Side-chain substitutions in a minibinder against a peptidase A2 domain-containing protein

The target was a peptidase A2 domain-containing protein, modelled with this sequence: MGTFRYPIVVYDPEGKNKREIQALVDTGATYTWIPRPILEDLGYRPSFKQRLRLADGNIIVRDGCEAVVEIDGARRTTVVIFGDPDSEALLGAVTLEQFSLAPDPVTKRLIPVEALLMGFLNRPS

The starting minibinder had this sequence: SKEDYIRETEATIRLLKRLRRNAKRRGYRPIAMQLRLFIRILKPYRRYFRETDDEEMRKEVLDYILNEIDNFFKRNLDEIIELKREN

This is the structural model for those sequences.
């Protein structure tokens, strides 16, 4: 049981070009991170700067934008942070909340929060 | 024991709800959203812990979720400290 990767699709702003990537599900991270080359290849440019605290306590400033992201067929615009090249993509809590998804640490899948409640209530021990 | 896991889960939910209320008052929207996500995850596990006999699974699930909350607190430490000081 633990963290896991999940497929997401990032679209260019017009929905024409896309990249499918694996993102590490990280509910402890506020924002989703996508490596800069992926975002730039899709035509995204930074639109704001975001102050971020890392887990070690260091504070950094990174570029951010809003990007079109698809998870399990649902598509939404979400805040993303431009990650370093070769860094791992992270799927963060704000994005998960926008999609109403929660990680199931037992099955290592994202499931609708509503289904998590219904599933547990209907399952005998 | 089962009672210990349920008690810890309930205490965690109460804390997160208080922090979320305070975050909303201060306009800390991303933090409030992240707190809501954790609350929404914990509620069904509270019932699951009450209803299942699998002690090892209870431990693994709770340890995983608490570790994720700890990482969230570390990444928002100044804000979390501020929110904890409020009633």
């Amino acid at each position: 049981m633990g963290t896991f990767r999940y497929p997401i699709v990032v679209y260019d702003p017009e929905g024409k070009n896309k990249r499918e990537i694996q993102a590490l599900v990280d509910t402890g991270a506020t924002y989703t991170w996508i490596p800069r080359p992926i975002l730039e290849d899709l035509g995204y440019r930074p639109s704001f700067k975001q102050r971020l605290r890392l887990a070690d306590g260091n504070i950094i400033v990174r570029d951010g934008c809003e990007a079109v992201v698809e998870i399990d067929g649902a598509r939404r615009t979400t805040v993303v942070i431009f990650g370093d090249p070769d860094s791992e993509a992270l799927l963060g809590a704000v994005t998960l909340e926008q999609f109403s998804l929660a990680p199931d640490p037992v099955t290592k899948r994202l499931i609708p929060v509503e289904a998590l409640l219904m599933g547990f209530l209907n399952r005998p021990s | 024991s089962k009672e210990d896991y349920i008690r810890e889960t309930e205490a965690t939910i109460r804390l997160l709800k208080r922090l979320r209320r305070n975050a909303k008052r201060r306009g800390y929207r991303p933090i409030a959203m992240q707190l809501r996500l954790f609350i929404r995850i914990l509620k069904p596990y509270r019932r699951y812990f009450r209803e299942t006999d699998d002690e090892e699974m209870r431990k693994e699930v709770l340890d995983y979720i608490l570790n994720e909350i700890d990482n969230f607190f570390k990444r928002n430490l100044d804000e979390i400290i501020e929110l904890k000081r409020e009633n």

All structures and binding effects described here came from computation, and none was measured in an experiment.

The first candidate carried phenylalanine in place of the binder's Pro30, and the model indicated greatly impaired binding. In the starting design, this proline in the second helix rested against the target's Tyr31. The variant could not be placed reliably on the target, so its contacts were unknown. The site may have suited a compact residue better than a bulky aromatic ring, and proline was retained.

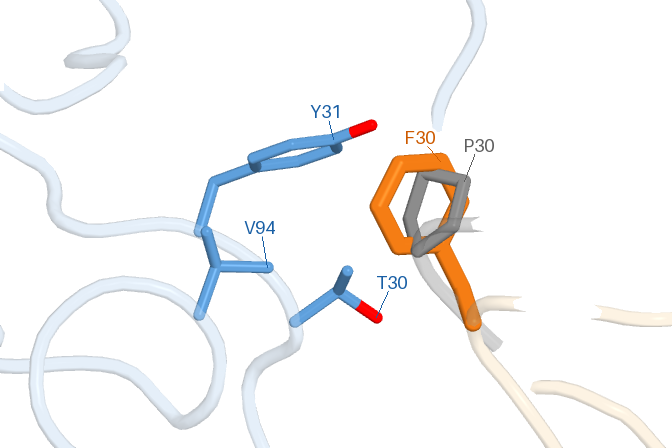
Phenylalanine (orange) in place of the binder's Pro30 (gray), with target residues Thr30, Tyr31 and Val94 in blue. Each close-up shows one of several predicted models, with close polar atoms joined by dashes; the text counts only contacts that most of the models share.

Introducing isoleucine in place of Thr52, in a binder loop, left the predicted grip on the target about the same. Threonine had only grazed the target's Ser125, whereas isoleucine packed against the target's Leu121. Although this paired hydrophobic side chains, it brought no evident benefit, and the substitution was not carried forward.

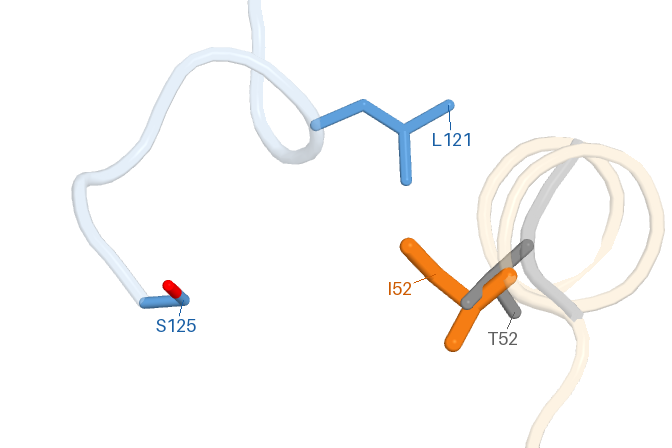
Isoleucine in place of the binder's Thr52, shown with target residues Leu121 and Ser125.

Arginine in place of Phe72, in the binder's third helix, appeared highly detrimental to modelled binding. The phenylalanine ring had lain against the target's Gly28, and the arginine variant yielded no dependable model of the complex. Glycine leaves the backbone exposed for a flat ring to cover, a role that a flexible, charged side chain probably filled poorly. Phenylalanine stayed.

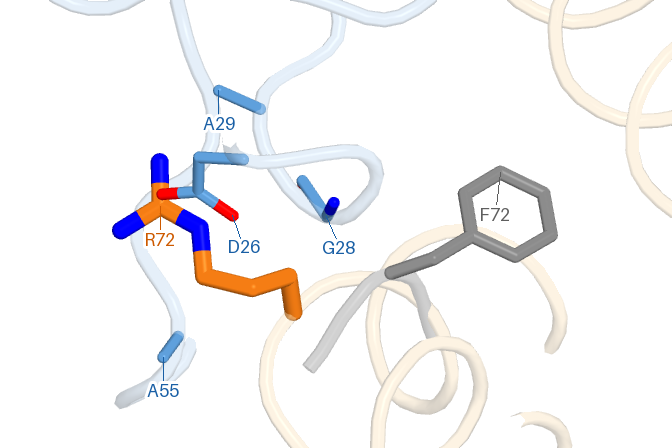
Arginine in place of the binder's Phe72, with target residues Asp26, Gly28, Ala29 and Ala55.

According to the prediction, glutamine in place of the binder's Pro30 made the design much worse at holding the target. Proline had packed on the target's Tyr31, but with glutamine the binding arrangement was uncertain. Since an aromatic and a polar replacement had both fared badly, proline's compact shape or its restraint of the backbone seemed more relevant than polarity alone. The starting sequence remained the best design so far.

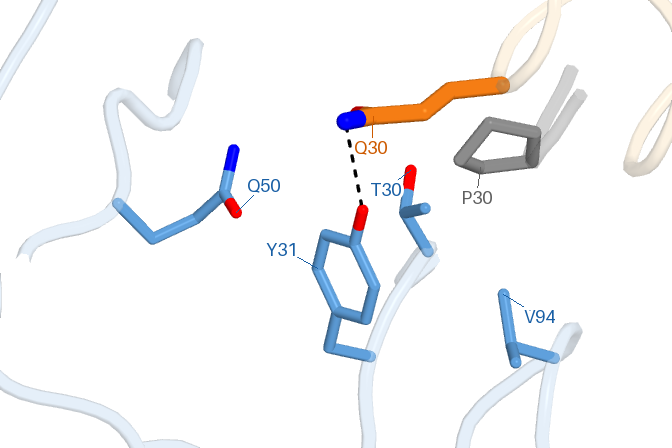
Glutamine in place of the binder's Pro30, with target residues Thr30, Tyr31, Gln50 and Val94.

Compared with the best design so far, a candidate with leucine in place of Arg40 was predicted to bind far worse. From the binder's second helix, arginine had formed a salt bridge with the target's Glu97 and leaned on the target's Val113. Leucine preserved the nonpolar contact but could not supply the charge, and the binder's Gln34 also stopped packing against the target's Thr30. Hydrophobic contact alone was apparently insufficient here, and arginine was kept.

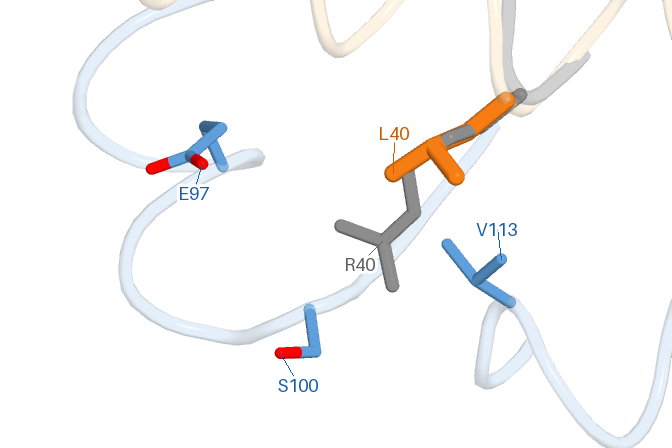
Leucine in place of the binder's Arg40, with target residues Glu97, Ser100 and Val113.

For histidine in place of Pro44, in the binder's second helix, the model indicated impaired binding. Proline had nestled against the target's Leu116, Leu117 and Phe120, of which histidine retained only Leu116. The binder's Tyr45 and Tyr48 also lost their packing on Phe120. In exchange, the binder's Leu37 reached the target's Ala102, and Tyr45 formed a hydrogen bond to the target's Asp104. The larger, more polar ring probably disturbed the fit along the hydrophobic target helix more than these gains could offset, and it was not adopted.

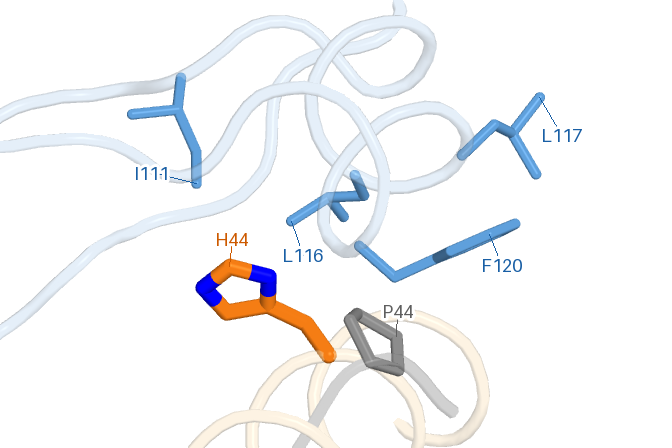
Histidine in place of the binder's Pro44, with target residues Ile111, Leu116, Leu117 and Phe120.

Putting leucine in place of Asn71, in the third helix, loosened the binder's computed grip. Asparagine had made only glancing contact with the target's Gly28, and leucine did no more than brush that residue and the target's Ala55. These marginal contacts did not explain the decline. Asparagine was retained.

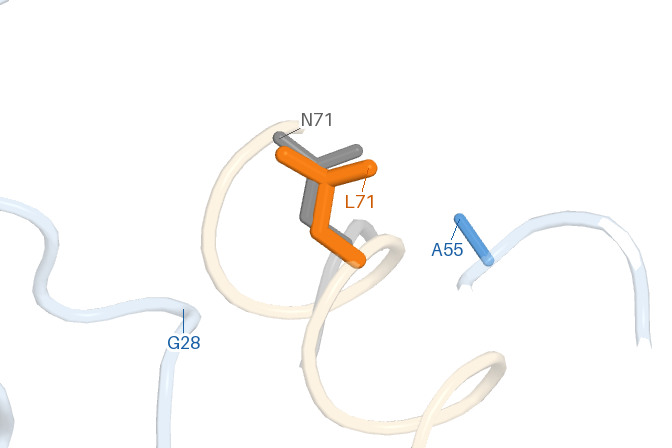
Leucine in place of the binder's Asn71, shown with target residues Gly28 and Ala55.

Valine in place of Ile41, in the binder's second helix, appeared detrimental to predicted binding. Isoleucine had packed against the target's Ala102 and Pro103, which valine scarcely reached. Both side chains are hydrophobic and branch near the backbone, but valine is a carbon shorter, so the likely cost was looser packing against this target strand. The best design so far was unchanged.

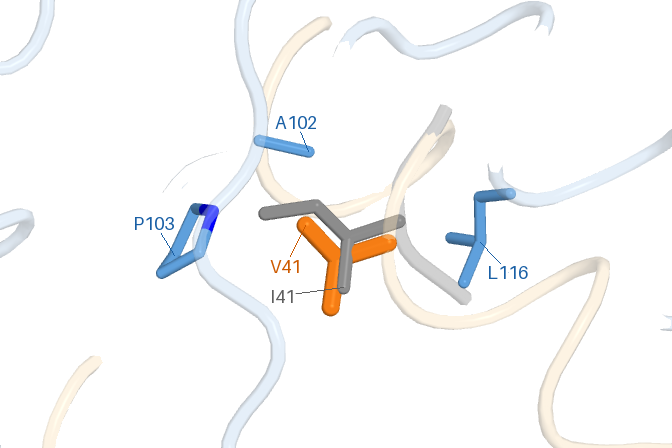
Valine in place of the binder's Ile41, with target residues Ala102, Pro103 and Leu116.

In the prediction, lysine in place of Arg47, in the second helix, made the binder worse at holding the target. Arginine had lain against the target's Leu121, whereas lysine only skimmed it, although the binder's Tyr48 gained packing on that same leucine. Because the positive charge was conserved, the difference may have come from arginine's greater reach and broad, flat end group. Arginine stayed.

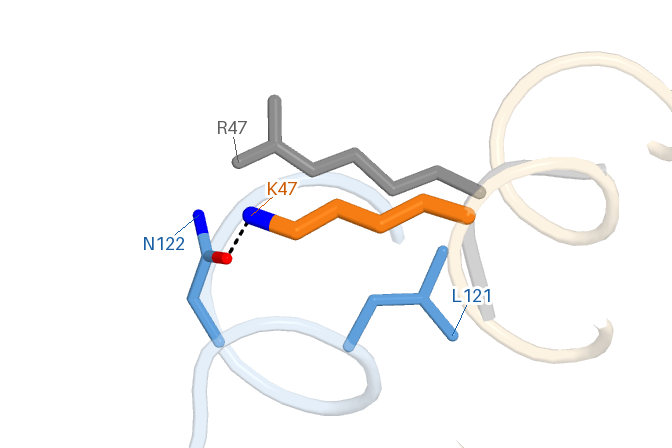
Lysine in place of the binder's Arg47, shown with target residues Leu121 and Asn122.

Relative to the best design so far, a candidate with aspartate in place of the binder's Pro30 was expected to bind worse. Aspartate kept proline's packing on the target's Tyr31, added a hydrogen bond to it and met the target's Val94, while the binder's Tyr64 gained contact with the target's Thr3. The added contacts did not account for the result. Losing proline's rigidity, or partly burying a charge, may have outweighed them, and proline was again kept.

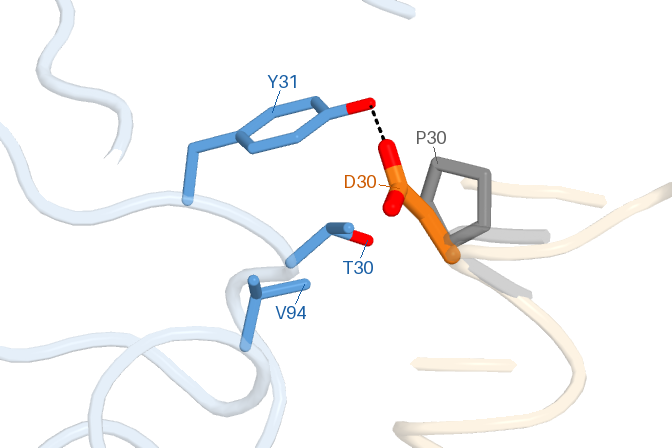
Aspartate in place of the binder's Pro30, with target residues Thr30, Tyr31 and Val94.

With threonine in place of Tyr64, in the binder's third helix, the model pointed to impaired binding. Tyrosine had spanned the target's Met1, Gly2 and Pro105, but threonine reached only Met1. Although threonine also bears a hydroxyl group, it presumably lacked the length and surface to bridge the start of the target chain and the Pro105 loop. The substitution was set aside.

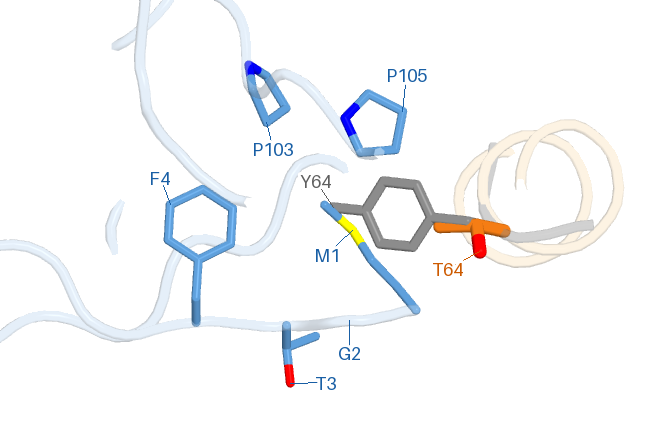
Threonine in place of the binder's Tyr64, with target residues including Met1, Gly2 and Pro105.

Introducing arginine in place of Gln34, in the second helix, sharply loosened the binder's predicted grip. Glutamine had formed hydrogen bonds to the backbone of the target's Thr27 and Gly28 and to the target's Thr30, while packing against Thr30 and Ala93 on that same chain. No trustworthy bound structure emerged for the variant. A neutral amide can both donate and accept hydrogen bonds, and the longer, charged arginine probably could not reproduce that arrangement. Glutamine was retained.

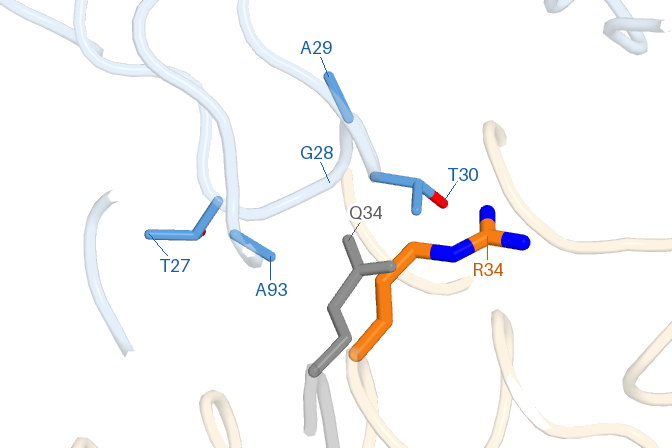
Arginine in place of the binder's Gln34, with target residues Thr27, Gly28, Ala29, Thr30 and Ala93.

Alanine in place of Leu37, in the binder's second helix, appeared severely detrimental to computed binding. Leucine had sat among the target's Thr27, Ala93 and Leu96, and the model could not position the alanine variant with confidence. Alanine generally suits helices, so the likelier explanation was that its methyl group could not fill this largely nonpolar site. Leucine stayed.

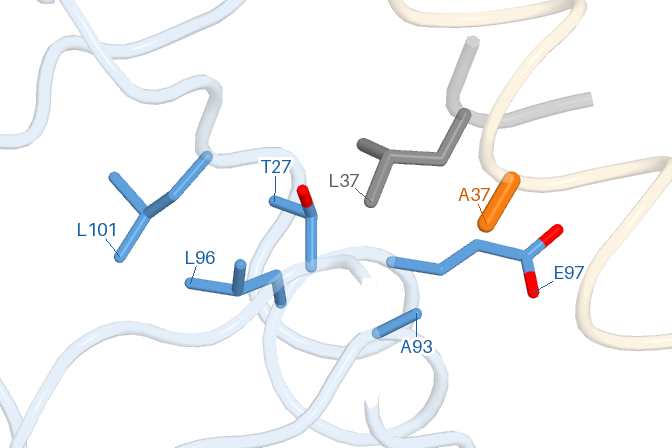
Alanine in place of the binder's Leu37, with target residues including Thr27, Ala93 and Leu96.

According to the model, lysine in place of the binder's Leu37 made the design much worse at holding the target. Again there was no reliable complex to compare with leucine's packing on the target's Thr27, Ala93 and Leu96. Lysine offered length but would have brought a charge into these surroundings. Together with the alanine result, this suggested a need for both bulk and hydrophobicity, and leucine was kept.

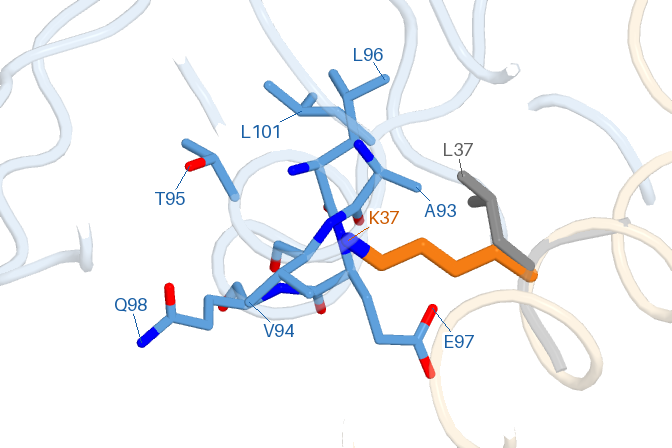
Lysine in place of the binder's Leu37, laid onto the earlier design's pose, with target residues including Ala93, Leu96, Glu97 and Leu101.

Against the best design so far, a candidate with leucine in place of Glu51 was predicted to bind better. At the end of the binder's second helix, glutamate had only brushed the target's Ser125. Leucine instead packed on the target's Leu121, and the binder's Ile41 gained contact with the target's Leu116. A nonpolar side chain plausibly suited this hydrophobic target helix better than a carboxylate. However, isoleucine at binder position 52 had also reached Leu121 without benefit, so the geometry of the contact, the removal of the charge or the change at Ile41 may have mattered. This candidate became the best design so far.

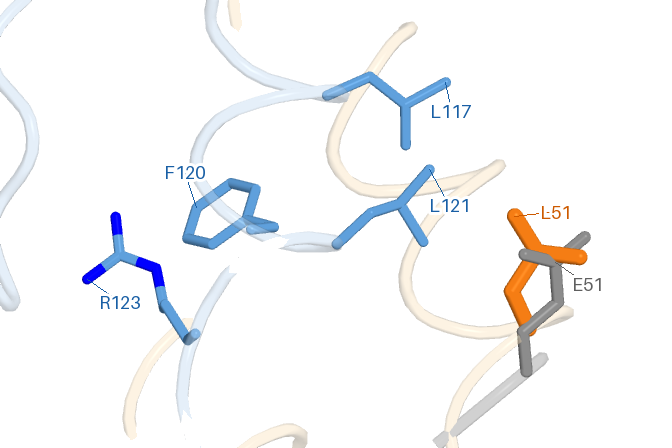
Leucine in place of the binder's Glu51, with target residues Leu117, Phe120, Leu121 and Arg123.

For leucine in place of Val61, in the third helix of the binder now carrying Leu51, the model indicated improved binding. Both valine and leucine packed against the target's Met1 and Phe120, so the changes in contacts lay elsewhere. The binder's Tyr48 and Arg75 gained packing on the target's Leu121 and Ala55, respectively, and the binder's Asn76 formed a hydrogen bond to the target's Thr30. The binder's Tyr64 meanwhile lost its packing on Met1. The longer side chain may have filled the space more fully and adjusted how the helices sat. The substitution was carried forward with Leu51.

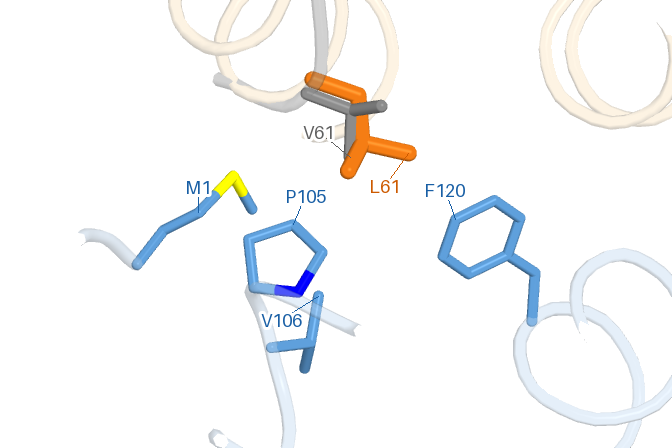
Leucine in place of the binder's Val61, with target residues Met1, Pro105, Val106 and Phe120.

Putting tyrosine in place of Gln34 in the best design so far greatly loosened its modelled grip. Glutamine had been hydrogen-bonded to the target loop running from Thr27 to Thr30, whereas the tyrosine variant had no dependable placement. As with arginine, a larger side chain probably could not fit the space while meeting the same hydrogen-bonding partners. The substitution was not kept.

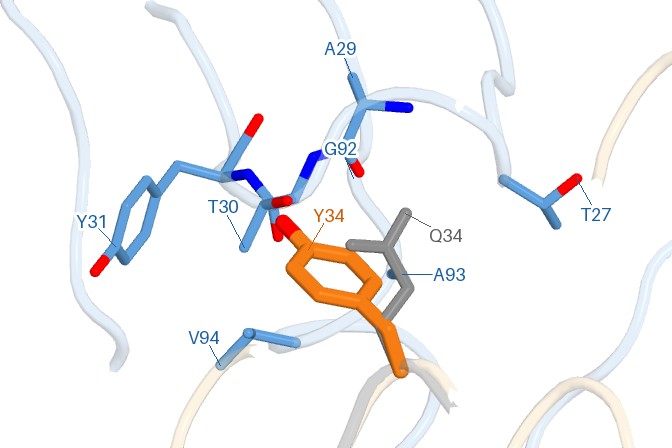
Tyrosine in place of the binder's Gln34, laid onto the earlier design's pose, with target residues including Thr27, Thr30, Tyr31 and Ala93.

The best design overall combined leucine in place of Glu51 with leucine in place of Val61. It was predicted to bind far better than the starting design, and its interface was modelled with confidence. Its sequence was: SKEDYIRETEATIRLLKRLRRNAKRRGYRPIAMQLRLFIRILKPYRRYFRLTDDEEMRKELLDYILNEIDNFFKRNLDEIIELKREN

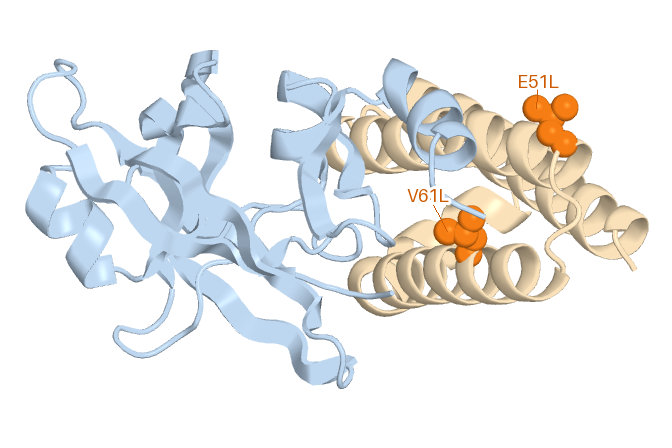
The whole final complex, with the target in pale blue, the binder in pale orange and the substituted binder side chains Leu51 and Leu61 as orange spheres.

Taken together, the predictions favored an interface carried by the binder's second and third helices, with polar anchors set among closely fitted nonpolar side chains. The most sensitive binder positions called for a compact proline at 30 against the target's Tyr31, glutamine at 34 to hydrogen-bond with the target's Thr27 to Thr30 loop, and a bulky hydrophobic leucine at 37 against the target's Ala93 and Leu96. They also called for arginine at 40 to pair with the target's Glu97, and phenylalanine at 72 over the target's Gly28.

Elsewhere on the binder, the predictions preferred the reach of Ile41, Arg47 and Tyr64 to shorter replacements, the small ring of Pro44 against the target's Leu116 and Leu117, and leucines at 51 and 61 against the target's Leu121, Phe120 and Met1. They argued against enlarging binder residues 30, 34 or 44, shrinking 37, placing a charge at 37 or 72, removing the charge at 40, or putting leucine at 71. An added contact did not by itself ensure better predicted binding, and the favored substitutions added hydrophobic bulk near the target's Phe120 and Leu121 while preserving the polar anchors.